# Designing a minibinder for the co-chaperone DjlA N-terminal domain-containing protein

The target is the co-chaperone DjlA N-terminal domain-containing protein from Alteromonadaceae.

Target sequence: MQLSEQQSFNQALIKLSVLLYQVDGMVTLSEQDYLNAMVESLDWQSPICREAFLNDTIYQTRKAIDTGDAMTFLRSLKHDLSFDAEKTLEVAMAITGVDGERSEEETELLSLLTHKLLAKALVSGKDTLQ

Starting binder sequence: RRRFRRLRRRIRRFPRAFLEFFLSHIDDAFDDDDDDDLSGDELDEAYYRLYLRAKRIANKVERQLLRKVDELEEEEERRQ

Backbone model:
């Protein structure tokens, strides 16, 4: 199995998106439409078809949530997500930010993602003031 | 129709709502174990840079979401 760094990132981004989508508990049309559009827009060069990967991802994330392992699941994505930390945060914000009400678990996942997993990658670049 | 207007209002509030969440948890960023030797000034600068990056991204997300809502509304109008 020889995925490029970009393809590994694309898979990790889908995993993160599905995780956040399922943890939210309040699915809106905009969140579902955003996820579908994002998955369709990704350049899919994996030998596994996109639909099979998405179905397996839904199963794995549901299992992680149901067993209390959502935080561990998210931590496992750190390496691949660091490929494009800015894009990762954009997607996470889009999925979780439409509703101002967040569950405690969603808040913990967002804090882990933004403040610990991505923080060094986000500030290590040459980011300038607004 | 009313759905799209309400959705736009929610999206316009998003950058502020996210940044309030982000700031309320900023103490968790750059955990002491990860960069134990950061001085107070270095840590303050890292917090500020992280905040500015998050602010820029949140504003970008707002624009992207508003653009997507426009696309969805146009598609719905064509089908009606």
């Amino acid at each position: 199995m020889q995925l490029s760094e970009q393809q590994s990132f694309n898979q990790a981004l889908i995993k993160l998106s599905v995780l956040l989508y399922q943890v939210d508990g309040m699915v809106t049309l905009s969140e579902q439409d955003y996820l579908n559009a994002m998955v369709e827009s990704l350049d899919w060069q994996s030998p596994i078809c996109r639909e099979a990967f998405l179905n397996d991802t839904i199963y794995q994330t549901r299992k992680a949530i149901d067993t209390g392992d959502a935080m561990t699941f998210l931590r496992s994505l750190k390496h691949d997500l660091s490929f494009d930390a800015e894009k990762t945060l954009e997607v996470a914000m889009a999925i979780t930010g439409v509703d101002g009400e967040r569950s405690e678990e969603e808040t913990e996942l967002l804090s882990l993602l933004t403040h610990k997993l991505l923080a060094k990658a986000l500030v290590s670049g040459k980011d300038t003031l607004q | 129709r009313r759905r799209f207007r309400r959705l736009r209002r929610r999206i316009r509030r998003f950058p502020r709502a996210f940044l309030e969440f982000f700031l309320s948890h900023i103490d968790d960023a750059f955990d002491d174990d990860d960069d134990d030797d950061l001085s107070g000034d270095e840590l303050d600068e890292a917090y500020y840079r992280l905040y500015l990056r998050a602010k820029r991204i949140a504003n970008k997300v707002e624009r992207q979401l508003l653009r997507k809502v426009d696309e969805l509304e146009e598609e719905e109008e064509r089908r009606q």

All complexes described here are computed models, and all binding outcomes are predicted from them rather than measured.

## The helices facing target Met93, His115 and Leu122

What happens with F22L and A58F together? Binder Phe22 rests against target His115 and hydrogen-bonds to it through its own backbone, while binder Ala58 touches target Met93. The pair is predicted to diminish binding greatly, so the starting design stays the running best. The mutant cannot be placed reliably on the target. Losing a ring at position 22 or crowding position 58 could be responsible.

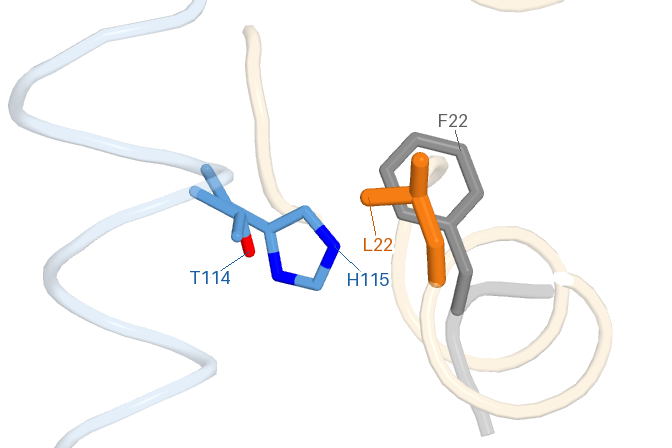
F22L is shown with the old side chain in gray, the new one in orange, and target Thr114 and His115 in blue. Throughout, dashed lines are the polar contacts of just the one model drawn; the discussion ignores those that don't recur across predictions.

How does L50Y fare? Leu50, on the binder's second helix, nestles against target Ala119, Leu122 and Val123. The mutant comes out behind in the prediction and is dropped. Tyrosine keeps those neighbors and reaches target Thr114, hydrogen-bonding to its backbone, but binder His25 loses contact with target Ser111. Accommodating the larger ring may shift the first helix.

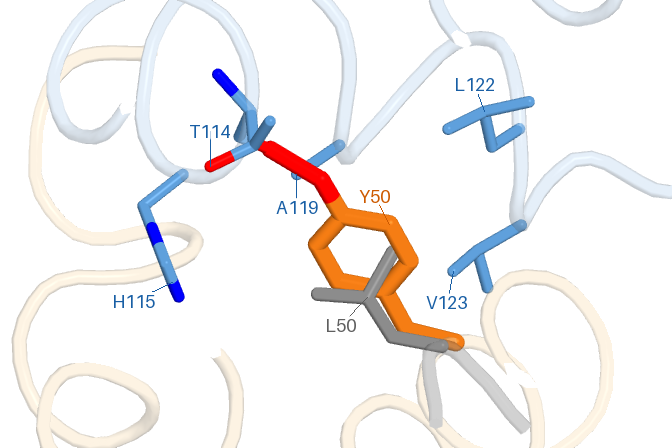
L50Y is shown with target Thr114, Ala119, Leu122 and Val123.

What does R53F do one turn along? Binder Arg53 lies against target Leu122 and hydrogen-bonds to its backbone. Predicted binding is reduced, and arginine stays. Phenylalanine touches target Glu86 and Leu122, while binder His25 and Ala58 lose their contacts with target Ser111 and Met93. The ring cannot supply the hydrogen bond, which probably contributes to the decline.

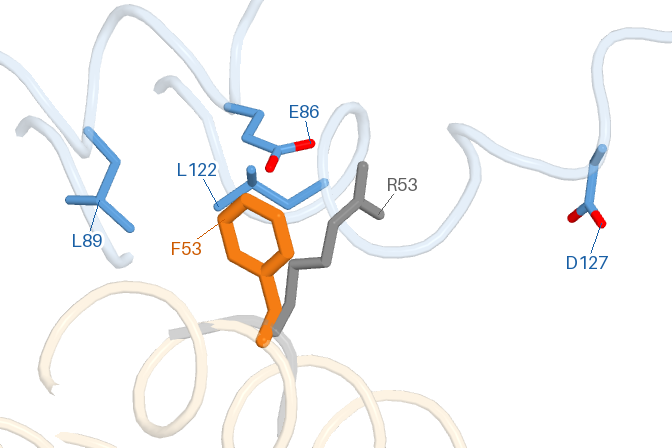
R53F appears beside target Glu86 and Leu122.

## The binder's ends and connecting loop

Does L72I matter? Leu72, late in the binder's second helix, only grazes target Asp33. Predicted binding is essentially unchanged, and the mutation is not kept. Isoleucine meets target Leu29, but this peripheral hydrophobic contact seems to add little.

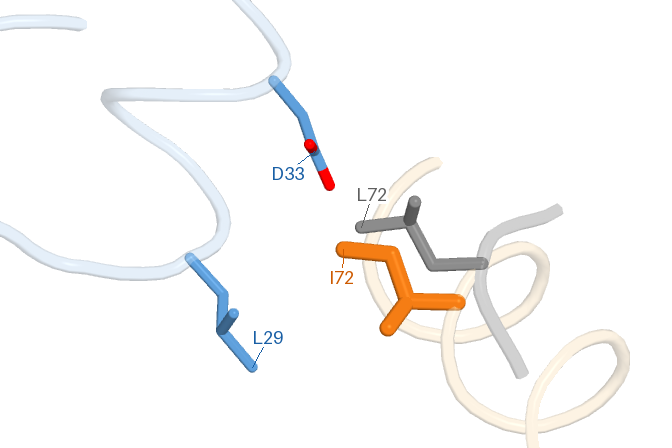
L72I is drawn with target Leu29 and Asp33.

What follows from R3P with D31N? Binder Arg3 has no lasting target contact, while Asp31 in the binder's loop forms a salt bridge with target Lys116. The pair is predicted to be harmless but is not carried forward. Neither new residue engages the target consistently. Binder Asp32 takes over the salt bridge, suggesting that the acidic loop can compensate for a lost charge.

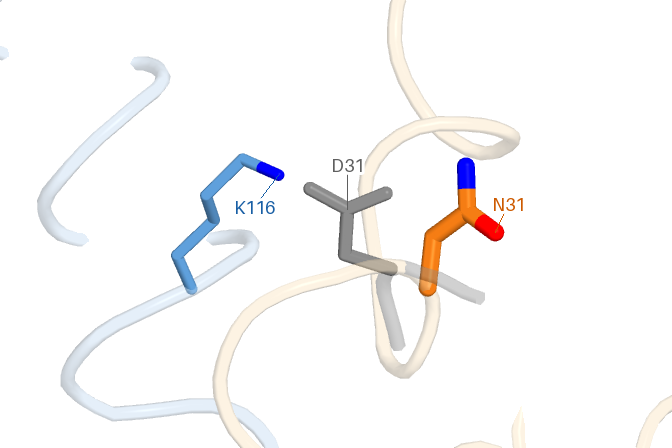
D31N is shown near target Lys116.

## Around target Met93 and Leu122

How do I57N and Q64Y affect the second helix's contacts? Binder Ile57 sits among target Glu86, Leu89, Glu90 and Met93, whereas binder Gln64 just brushes Glu90. The mutant comes out far behind in the prediction and is discarded. No dependable bound arrangement emerges. Putting a polar amide against leucine and methionine is a plausible cause, although Q64Y may contribute.

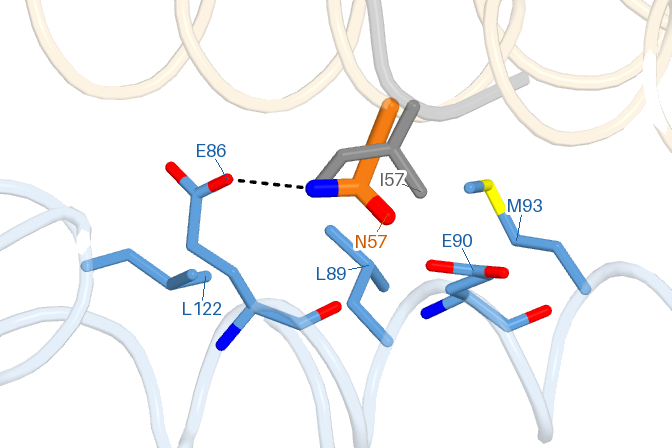
I57N is shown among target Glu86, Leu89, Glu90 and Met93.

What about R53N? Binder Arg53 supplies both packing and a hydrogen bond to the backbone of target Leu122. Predicted binding is about the same, so the running best stands. Asparagine gives up the packing but preserves the bond, and binder Asp32 gains a salt bridge with target Lys78. Set beside R53F, this suggests that the hydrogen bond matters more than bulk.

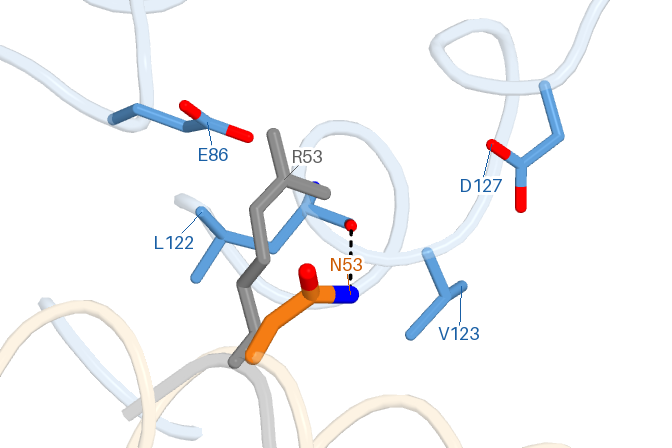
R53N appears with target Glu86, Leu122 and Val123.

What comes of F18W with A54F, one on each helix? Binder Phe18 leans on target Met93, which binder Ala54 scarcely reaches. The pair is predicted to be harmless, with no clear gain, and is not adopted. Both new rings touch Met93; tryptophan also reaches target Leu110, and phenylalanine target Leu89 and Thr114. Binder Asp28 meets target Lys116, while binder Phe21 leaves target Thr107. The adjustments needed to fit the rings may offset their extra packing.

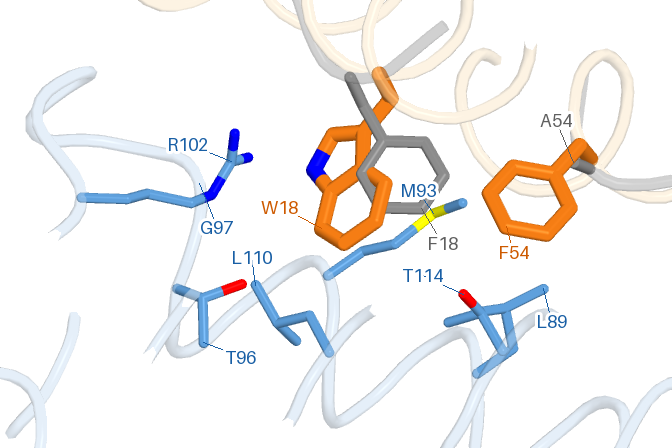
F18W and A54F are drawn with target Leu89, Met93, Leu110 and Thr114.

How does I57N fare alongside R49M? Binder Arg49 touches target Val123 and hydrogen-bonds to its backbone, and binder Ile57 covers the patch around target Leu89 and Met93. Predicted binding is sharply reduced, and neither mutation is kept. The modeled placement is too uncertain to read contacts from. Both mutants containing I57N fall far behind, which points to Ile57 as an anchor, though neither isolates it.

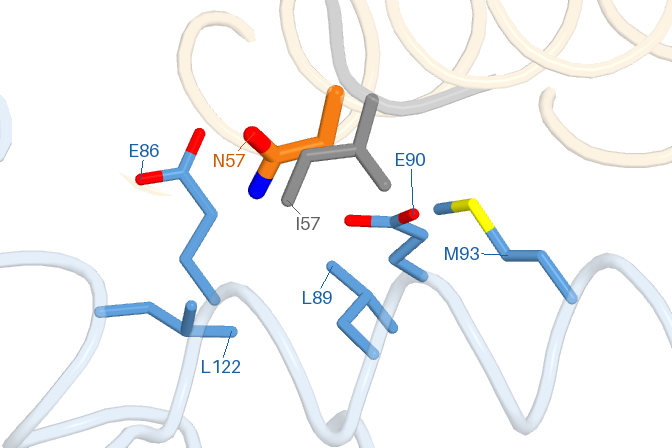
I57N is shown with target Leu89, Met93 and Leu122.

## The first helix, the loop and their neighbors

What is the effect of F14L? Phe14, on the binder's first helix, contacts target Met93 and Gly97. The mutation is predicted to boost binding, and this mutant becomes the running best. Leucine retains only the Gly97 contact, while binder Phe22 gains one with target Thr114. A smaller hydrophobic side chain may let the helix settle more comfortably.

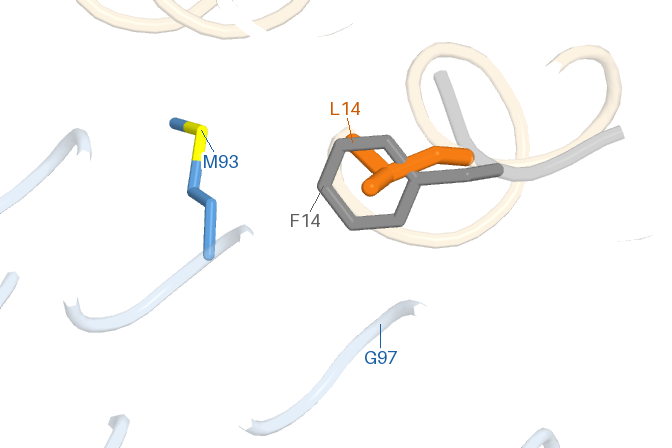
F14L appears beside target Met93 and Gly97.

With Leu14 in place, what does A29L do? Ala29, in the binder's loop, sits against target His115. The mutation is predicted to be harmful and is dropped. Leucine still touches His115, and binder Ala46 reaches target Val123. However, binder Phe22 loses target Thr114, and binder Asp32 loses the salt bridge to target Arg75 and the contact with target Lys116 that it has in the running best. The added bulk probably displaces the loop.

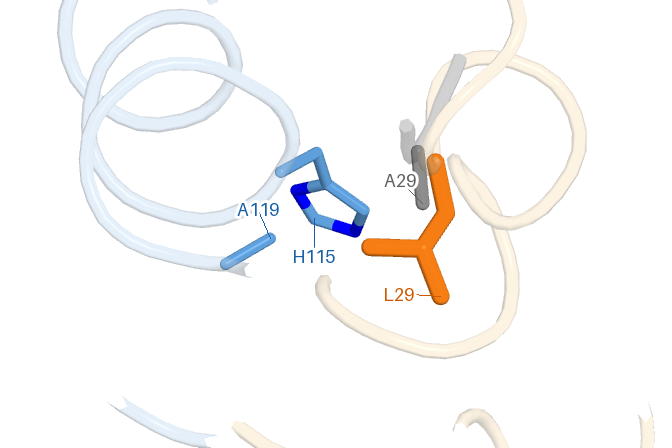
A29L is drawn with target His115 and Ala119.

What happens when R10K accompanies R53I? Binder Arg10 skims target Val98 and Asp99. In the running best, binder Arg53 hydrogen-bonds to the backbone of target Leu122, touches Leu122 and Lys126, and forms a salt bridge with target Glu86. The mutant comes out behind in the prediction and is set aside. Binder Lys10 meets Asp99, but Ile53 keeps only the Leu122 packing. The binder's loop also loses links to target Arg75, His115 and Lys116. As with R53F, the missing hydrogen bond is a likely factor, though R10K cannot be excluded.

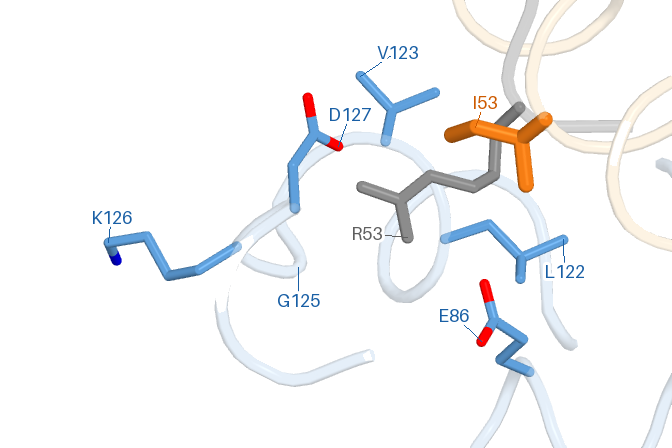
R53I is shown with target Glu86, Leu122 and Lys126.

Does I26A make a difference? Ile26, on the binder's first helix, makes only glancing contact with target His115. Predicted binding is effectively unchanged, and isoleucine stays. Alanine is similarly marginal. Binder Asp28 gains a hydrogen bond to target Ser111, while binder Phe21 and Phe22 lose contacts with target His115 and Thr114, respectively. These shifts may balance out.

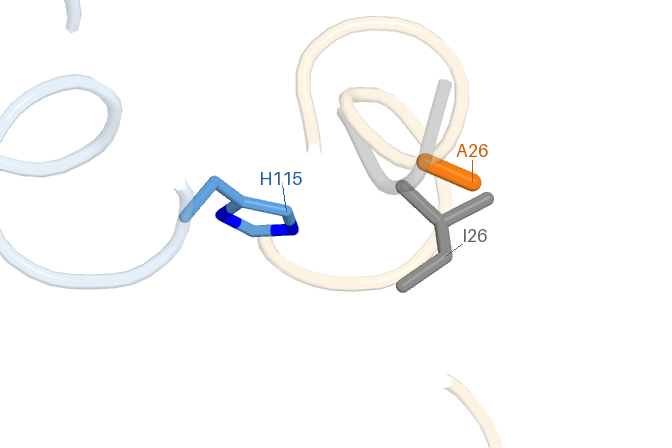
I26A appears near target His115.

## Along the second helix and its polar edges

How does L50Y behave together with A58S? Binder Leu50 fits against target Ala119, Leu122 and Val123, and binder Ala58 against target Met93. The pair is predicted to diminish binding and is not kept. Those contacts persist, tyrosine again hydrogen-bonds to the backbone of target Thr114, and binder Leu72 meets target Asp33. Yet binder Phe21, Phe22 and Asp32 lose their respective links to target Thr107, Thr114 and Arg75. Tyrosine also fell behind alone, so its bulk could explain this result, leaving serine's effect unresolved.

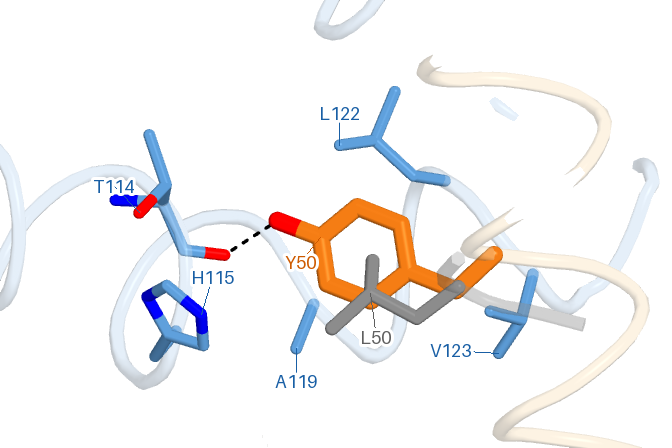
L50Y is drawn among target Thr114, Ala119, Leu122 and Val123.

What do D31T and R53Q do together? Binder Asp31 pairs with target Lys116, while binder Arg53 engages target Glu86, Leu122 and Lys126. Predicted binding is improved, and both mutations join F14L in the running best. Threonine hardly reaches Lys116, and glutamine keeps only the hydrogen bond to the Leu122 backbone. Retaining that bond fits the earlier pattern, but the contacts do not explain the gain, and neither mutation can be credited alone.

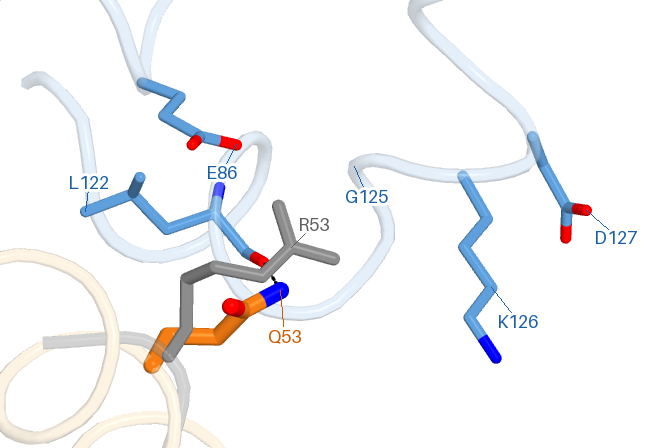
R53Q is shown with target Glu86, Leu122 and Lys126.

What results from Q64E with K68R? Binder Gln64 lightly touches target Glu90, and binder Lys68 has no consistent target partner. The mutant comes out about level in the prediction and is not adopted. Binder Glu64 brings a negative charge close to Glu90, while binder Arg68 forms a salt bridge with target Asp33. Repulsion and attraction may cancel, or both may be weak.

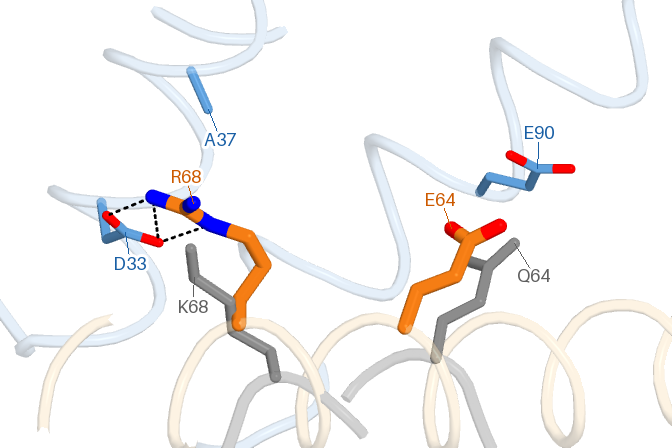
Q64E and K68R appear with target Asp33, Ala37 and Glu90.

## The whole interface

The best design overall carries F14L, D31T and R53Q. It comes out far ahead of the starting binder in the prediction, with a confidently modeled interface.

Final binder sequence: RRRFRRLRRRIRRLPRAFLEFFLSHIDDAFTDDDDDDLSGDELDEAYYRLYLQAKRIANKVERQLLRKVDELEEEEERRQ

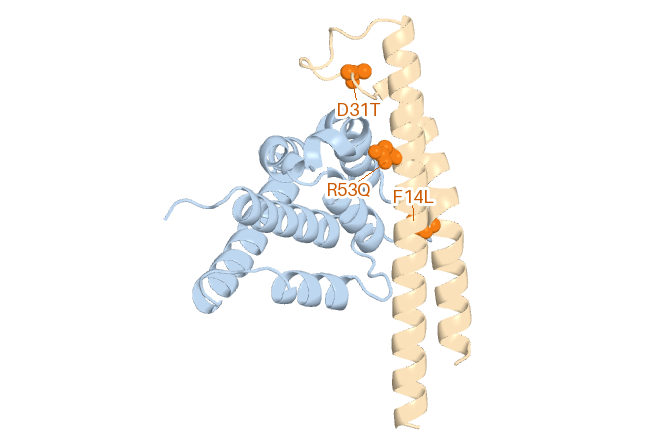
The final complex shows the target in pale blue, the binder in pale orange, and the side chains of F14L, D31T and R53Q as orange spheres.

The predictions favor a hydrophobic face spanning both binder helices. On the first, aromatic Phe18, Phe21 and Phe22 cover target Met93 and the stretch from Thr107 to His115. On the second, aliphatic Leu50 meets target Ala119, Leu122 and Val123, while binder Ile57, Ala58 and Val61 gather around target Met93. Modest size is favored at several binder positions: leucine over phenylalanine at 14, leucine over tyrosine at 50, and alanine over leucine at 29.

Around that face, the predictions favor a side chain at binder position 53 that can donate a hydrogen bond to the backbone of target Leu122, as glutamine, asparagine and arginine do. The best model also matches charges, with binder Arg56 and Lys60 facing target Glu86 and Glu90, and binder Asp32 and Asp35 facing target Arg75 and Lys120.

The predictions argue against nonpolar residues at binder position 53, the F22L and A58F combination, and probably a polar residue at 57. They also favor judging the whole interface, since a larger side chain can gain contacts locally while others are lost farther away.